# Minibinder substitutions against a blue copper domain protein

The target is a blue (type 1) copper domain-containing protein from Chloroflexota, possibly a single domain of it.

Target sequence: MGASTFIESEVTVPKGQKLDLIDNVAAPHVIKNGTWNGSTPDPTTEPGAPTVNASFTGNDKQTVGPFNTAGTFKLYCTIHGGMKITIIVK

Starting binder: MKMIPLNLTIPPDASRAEIRRIVRRELRAKADSPVTEDRVDAVADVLLENGPGPHAVALDRRN

Predicted structure:
């Protein structure tokens, strides 16, 4: 794809491990299960996903998981439209 | 708006300096913005606390 290609964020988490979410900017986030469909939130939680409700005030970190079920899981920021990540557990 | 996904493996007995080198290398490979030492330190300190082995980290990126 060319220079205008948008690459979605994707991280692989080994089954049974946790994911460290690091907020290294002076900005708040609230990360929950779900994703963005354009500007529309989709809070769908996939079967086997750990419950994620992580709040950030800026320059801090939160640990989520453990991810004990293999699969594909989605998280999003409820404050920043379009801010999302896909978690691949294997 | 997106996050930077990192998958890193920390060797046994890695020093903080070695962990920082691993983090810097992975950030340069993934980020399309400048790699700052503050970001390297933020990730490295988490990995130092977690210890050796494979780790998954997601770091926010605002552009």
């Amino acid at each position: 794809m060319g220079a205008s290609t948008f690459i979605e964020s994707e991280v692989t988490v080994p089954k049974g491990q946790k994911l460290d979410l690091i907020d290294n900017v002076a900005a708040p986030h609230v990360i929950k299960n779900g994703t963005w469909n354009g500007s529309t939130p989709d809070p769908t939680t996939e079967p086997g996903a750990p419950t994620v409700n992580a709040s950030f005030t800026g320059n801090d970190k939160q640990t989520v998981g453990p991810f004990n079920t293999a699969g594909t899981f989605k998280l999003y920021c409820t404050i920043h439209g379009g801010m999302k990540i896909t978690i691949i557990v294997k | 708006m997106k996050m930077i996904p990192l998958n890193l493996t920390i060797p046994p007995d890695a020093s903080r300096a070695e962990i920082r080198r691993i983090v810097r290398r992975e950030l340069r490979a993934k980020a399309d913005s400048p790699v700052t030492e503050d970001r390297v330190d933020a990730v490295a300190d988490v990995l130092l606390e977690n210890g050796p082995g494979p780790h998954a980290v997601a770091l926010d990126r605002r552009n």

All structures and changes in binding described here are computational predictions, not laboratory observations.

## V57N

Val57, in the binder's second strand, rests against target Ile22, and V57N makes it polar. The predicted effect on affinity is strongly detrimental, so the starting binder remains the incumbent, the best design so far.

The variant has no reliable docked position, so its contacts are unknown. Asparagine probably makes a poor partner for the nonpolar Ile22, and it is generally less suited to a strand than valine.

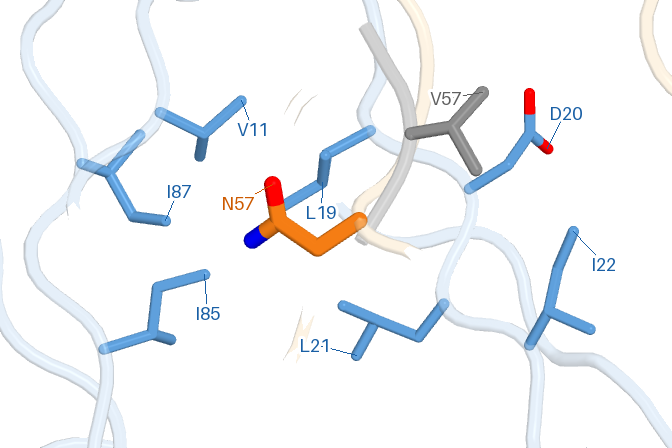
V57N overlaid on the incumbent's pose, with the old side chain in gray, the new in orange, and target residues including Leu19 and Ile22 in blue. Dashes in these pictures mark polar contacts in a single prediction; some don't hold up in repeat predictions, and the text doesn't count them.

## N50M and V57D

Binder Asn50, in the second helix, hydrogen-bonds to target Asp20, while Val57 touches target Ile22. With N50M and V57D, the modelled interface is likely far worse than the incumbent's, and neither substitution is kept.

This design cannot be placed with confidence either. Methionine lacks asparagine's hydrogen-bond donor, and aspartate would bring a charge against Ile22. Either could explain the loss.

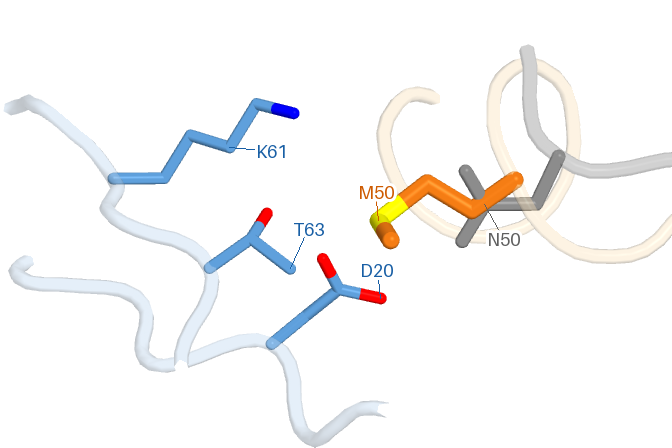
N50M overlaid on the incumbent's pose, beside target Asp20, Lys61 and Thr63.

## V57F

V57F replaces the binder valine that meets target Ile22 with a larger, aromatic residue. This binder is expected to bind less avidly than the incumbent, so Val57 stays.

Its placement is uncertain, but hydrophobicity alone seems insufficient here. Together with the polar variants, the result suggests that the position needs a side chain both nonpolar and compact.

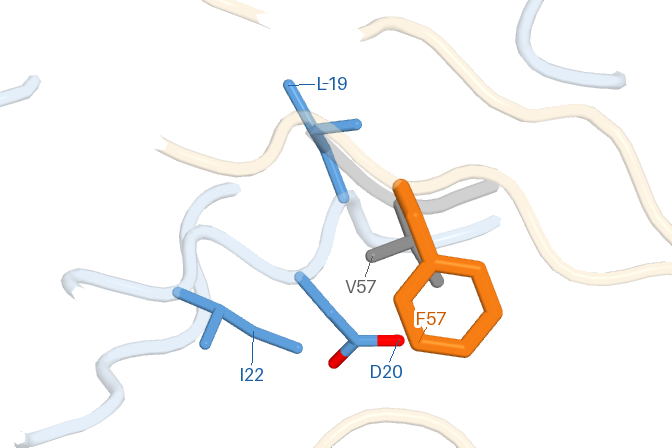
V57F with target Leu19, Asp20 and Ile22.

## M3T and N7V

Both substitutions lie in the binder's first strand. Met3 lies against target Met83 and Ile85 and makes a backbone hydrogen bond to target Ser9. Asn7 touches target Thr12 and hydrogen-bonds to its backbone. Modelling suggests that with M3T and N7V the binder loses much of its affinity, and the incumbent stands.

No dependable complex emerges. Threonine may be too short to replace methionine's packing, and valine's side chain cannot hydrogen-bond, but the two effects are not separated.

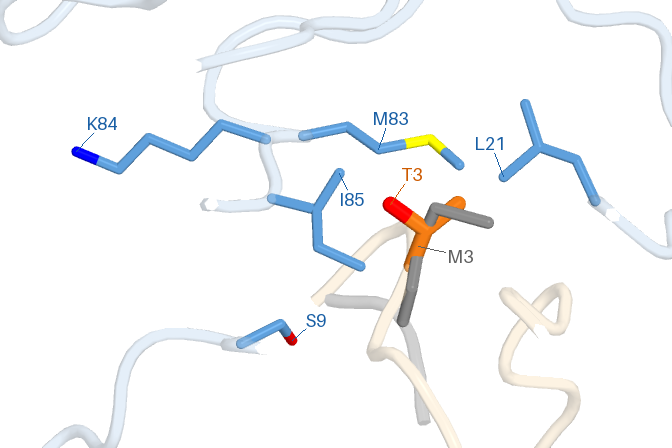
M3T overlaid on the incumbent's pose, near target Ser9, Met83 and Ile85.

## A56L

A56L enlarges binder Ala56, a second-strand residue that touches target Val13 and pairs its backbone with that of target Asp20. The computed binding call is a loss, so alanine stays.

The new contacts cannot be read reliably. Backbone pairing holds the two chains close together here, which may leave too little room for leucine.

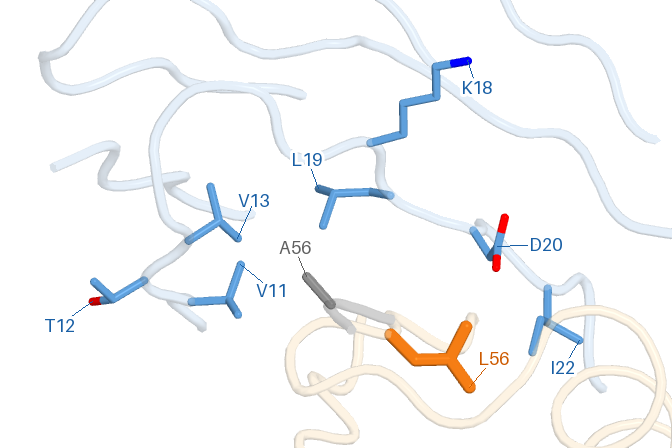
A56L among target Val11, Val13, Leu19 and Asp20.

## A56S and R62E

A56S adds a hydroxyl to the binder alanine beside target Val13. R62E reverses the charge of binder Arg62, a loop residue that touches target Val25 and hydrogen-bonds to target His80. The expected effect on affinity is detrimental, and the pair is dropped.

Ser56 keeps alanine's contacts and adds a hydrogen bond to the backbone of target Thr12. Glu62 still touches Val25 but loses His80. The cost may come from burying a hydroxyl, or from the altered charge and lost bond at position 62.

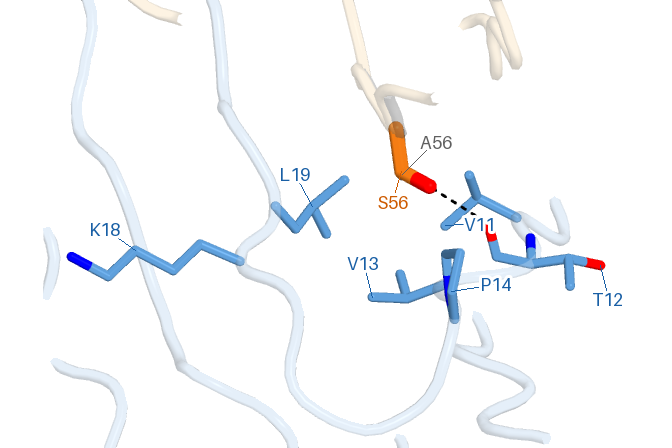
A56S with target Thr12, Val13 and Pro14.

## M3S

M3S alone shortens the binder methionine that reaches target Met83 and Ile85. The predicted interface is likely much worse than the incumbent's, so Met3 is retained.

The variant finds no convincing position on the target. This time the loss belongs to position 3, and it agrees with the design containing M3T: a small polar residue probably cannot cover this hydrophobic patch.

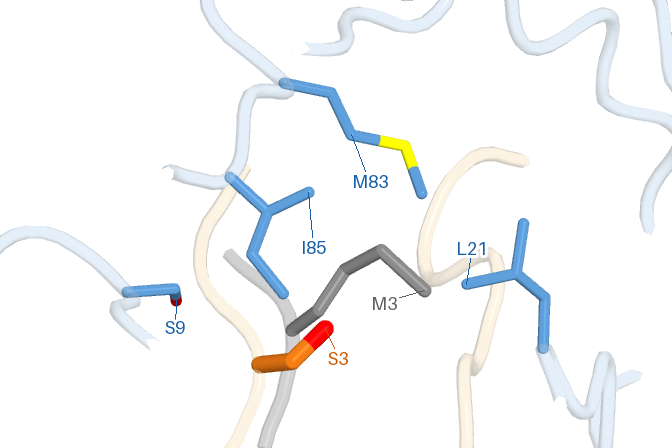
M3S overlaid on the incumbent's pose, with target Ser9, Leu21, Met83 and Ile85.

## D60I and R62P

Binder Asp60, in the second strand, pairs its backbone with target Ile22. It also touches target Asp23 and Val25 and hydrogen-bonds to target His29 and the Asn24 backbone, with its charge close to that of Asp23. Binder Arg62 contacts target Val25 and His80. With D60I and R62P, the binder is predicted to bind more avidly than the incumbent, and both substitutions are carried forward.

Ile60 keeps the backbone pairing and nestles against target Ile22, Asp23, His29 and Met83, while Pro62 retains only Val25. Elsewhere, binder Met3 gains contact with target Lys84, and binder Pro5 with target Ser9. Trading repulsion between two aspartates for nonpolar packing plausibly outweighs the lost hydrogen bonds, though proline may also help by stiffening the loop.

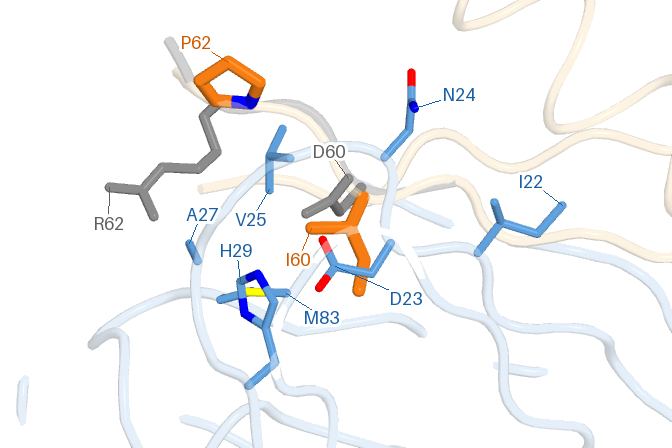
D60I and R62P with target Ile22, Asp23, Val25, His29 and Met83.

## P54D

Binder Pro54, in the second strand, only grazes target Gln17. Modelling suggests that with P54D the binder retains about the same affinity, and the incumbent keeps its place.

Asp54 makes equally slight contact with Gln17. The side chain probably stays in solvent at the rim of the interface, where its charge matters little.

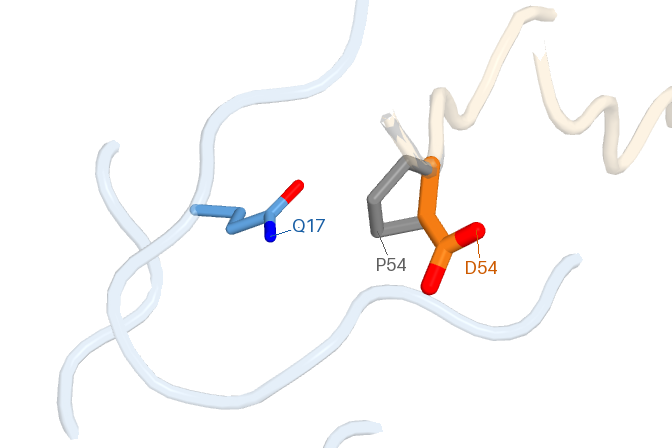
P54D beside target Gln17.

## R61D

R61D reverses the charge of binder Arg61, a second-strand residue in marginal contact with target Val25. The predicted binding call is essentially no change, and the substitution is not adopted.

Asp61 has no persistent partner on the target. Elsewhere, binder Met3 picks up target Ile31 and binder Arg39 picks up target Asn24, while binder Met1 leaves Val25. Position 61 seems to contribute little with either charge.

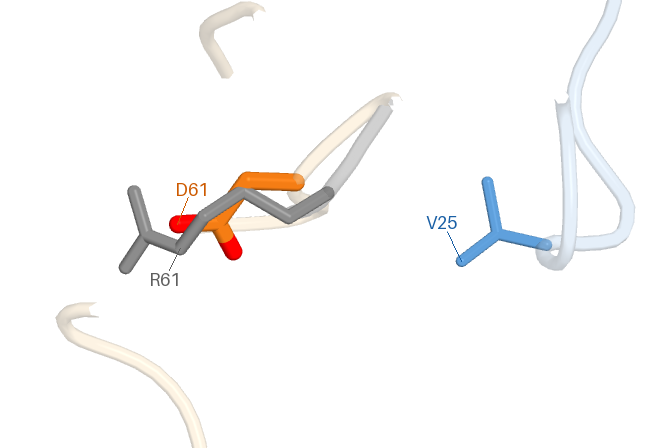
R61D beside target Val25.

## V46I and L59F

Binder Val46, in the second helix, sits against target Asp20, Ile22 and Lys61, and binder Leu59, in the second strand, also meets Ile22. V46I and L59F enlarge both. The computed effect on affinity is detrimental, and neither is kept.

The new residues have the same partners as the old. Binder Met3 and Arg39 gain target Ile31 and Asn24 respectively, but binder Ile60 loses its packing against Ile22. Extra bulk from either substitution may crowd an already well-covered residue.

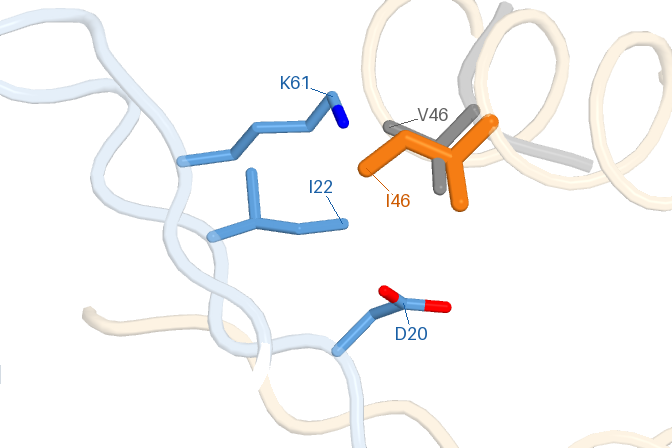
V46I with target Asp20, Ile22 and Lys61.

## P5N and A56F

Binder Pro5, in the first strand, lies along target Ser9, Glu10 and Val11, and binder Ala56 touches target Val13. With P5N and A56F, the modelled interface is likely far worse than that of the incumbent, which stays.

Asn5 touches only Val11. Phe56 keeps the backbone pairing with target Asp20 but exchanges Val13 for target Pro14 and Gln17. Although binder Arg39 gains target Asn24, the first strand loosens: Met3 loses target Lys84 and its bond to Ser9, and Asn7 loses its bond to target Thr12. A ring too large for position 56 would fit the A56L result, but this pair does not isolate it.

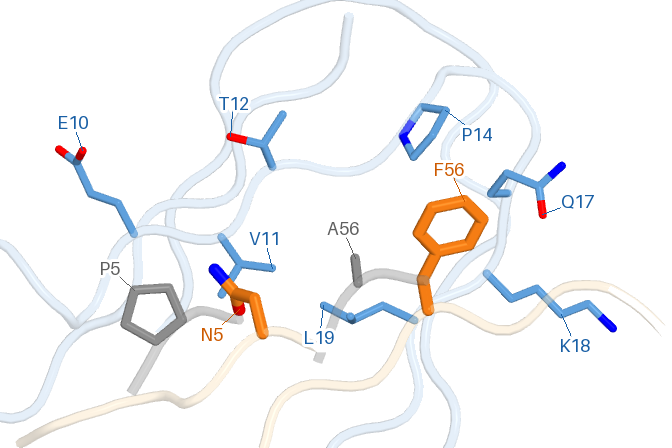
A56F and P5N with target Val11, Thr12, Pro14 and Gln17.

## M1L and P54L

Met1, in the binder's N-terminal loop, contacts target Val25, His29, His80 and Met83, while binder Pro54 brushes target Gln17. The binder with M1L and P54L is expected to bind less avidly than the incumbent, and both are set aside.

Leu1 keeps the same partners and Leu54 reaches target Pro14. Target Asn24 gains contact with binder Arg39 and a backbone hydrogen bond with binder Ile60. These contacts do not explain the loss.

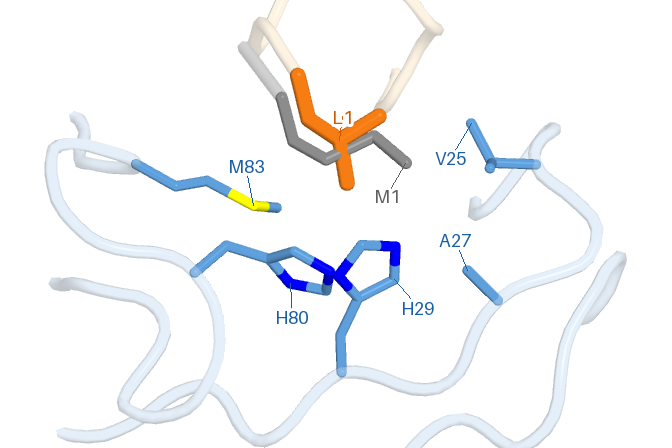
M1L among target Val25, His29, His80 and Met83.

## V46Y and L59Y

V46Y and L59Y put tyrosines at two binder positions that touch target Ile22, with Val46 also meeting target Asp20 and Lys61. Modelling suggests that the binder loses affinity, so the incumbent is unchanged.

Tyr46 keeps its partners and hydrogen-bonds to Asp20, while Tyr59 adds packing and a hydrogen bond with target Asn24. Binder Ala58 gains target Leu19, and binder Ile60 pairs with the Asn24 backbone. However, binder Asn50 loses its bond to Asp20, and Ile60 its packing against Ile22. As with V46I and L59F, larger residues appear to displace their neighbours' contacts.

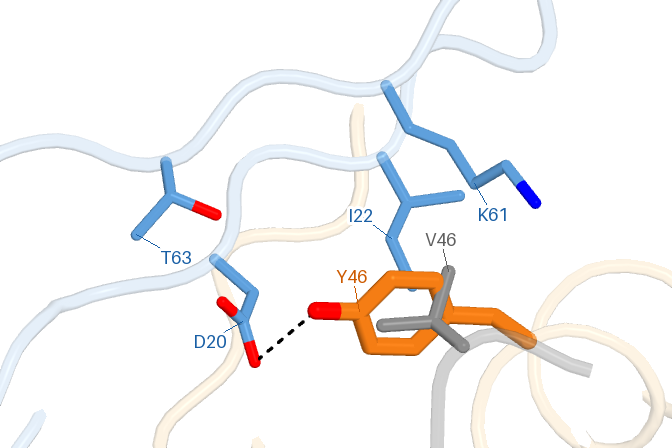
V46Y with target Asp20, Ile22, Lys61 and Thr63.

## P5N and N50R

P5N replaces the binder proline lying along target Ser9, Glu10 and Val11, and N50R replaces the helix asparagine bonded to target Asp20. The computed binding call is a gain, and this design becomes the incumbent.

Arg50 forms a salt bridge with Asp20 and a hydrogen bond to target Thr63. Asn5 touches Val11 and now bonds to the backbone of target Thr12. Packing shifts too: binder Met3 trades target Met83 and Lys84 for Ser9, binder Ala58 gains Val11, and binder Asn7 no longer leans on Thr12.

A long, positive side chain reaching Asp20 is a plausible source of the gain, though neither substitution is tested alone. P5N is at least tolerated here, which points toward A56F as the problem in its earlier pairing.

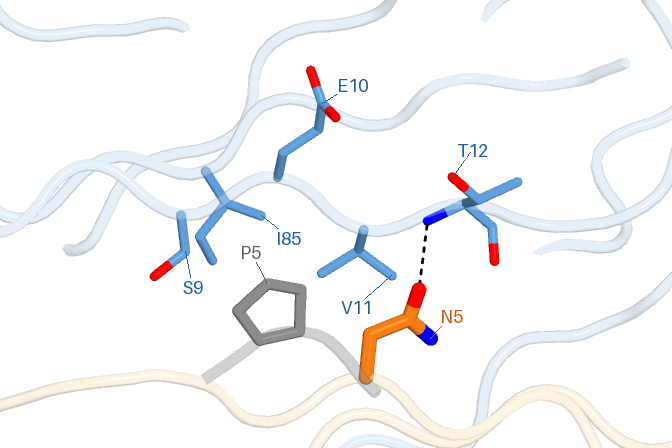
P5N with target Ser9, Glu10, Val11 and Thr12.

## R39D

Binder Arg39, in the second helix, hydrogen-bonds to target Asn24 in the incumbent, and R39D reverses its charge. The predicted effect on affinity is beneficial, and the substitution is kept.

Asp39 also hydrogen-bonds to Asn24, whose amide can act as donor or acceptor. Elsewhere, binder Met1 loses target Met83, Met3 loses its backbone bond to target Ser9, and Ile60 loses target Asp23. The contacts do not account for the gain, though a shorter side chain might give up less freedom in forming its bond.

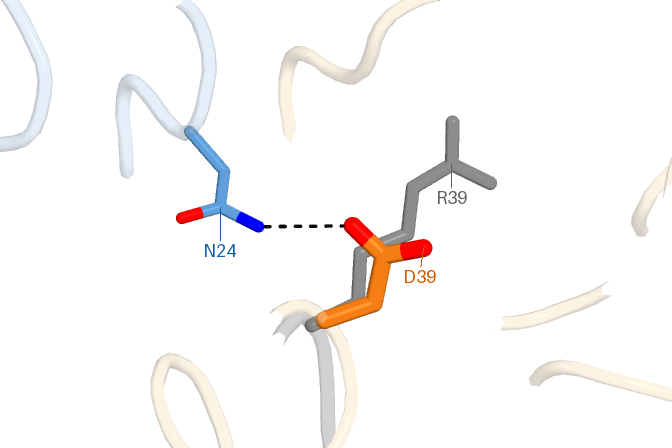
R39D beside target Asn24.

## P5N, R39D, N50R, D60I and R62P together

The best design overall carries these five substitutions. It is predicted to bind far better than the starting binder, with a confidently modelled interface.

Final binder: MKMINLNLTIPPDASRAEIRRIVRRELRAKADSPVTEDDVDAVADVLLERGPGPHAVALIRPN

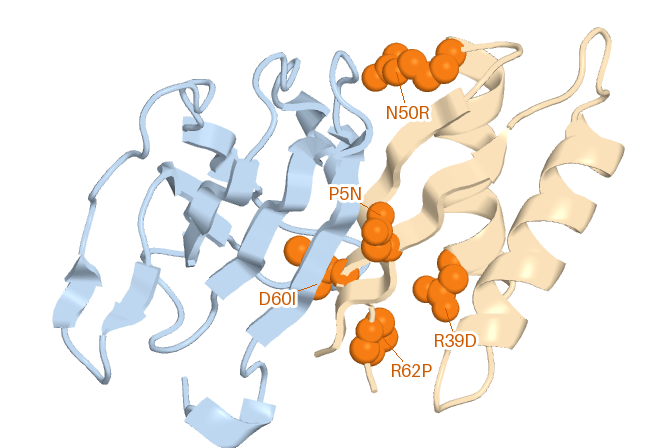
The whole final complex, with the target in pale blue, the binder in pale orange and the side chains that differ from the start as orange spheres.

The predictions favor a binder whose second strand pairs, through the backbones of positions 56, 58 and 60, with target Asp20, Ile22 and Asn24. Modest aliphatic side chains, here binder Val43, Val46, Val57 and Leu59, surround target Ile22, and a small alanine at 56 fits against target Val13. At the binder's N-terminus, Met1 covers target Phe6, Val25, His29 and His80, the long, nonpolar Met3 reaches target Phe6 and Ile85, and asparagines at 5 and 7 bond to the target's Thr12 backbone.

The predictions also favor aspartate at binder position 39, facing target Asn24. Arginine at 50 opposite target Asp20 and isoleucine at 60 are favored alongside Asn5 and Pro62 respectively. Binder positions 54 and 61 each tolerate aspartate. The changes to avoid are short polar residues at 3, polar or aromatic residues at 57, bulk at 56, enlarging 46 and 59 together, and probably a negative charge at 60 beside target Asp23.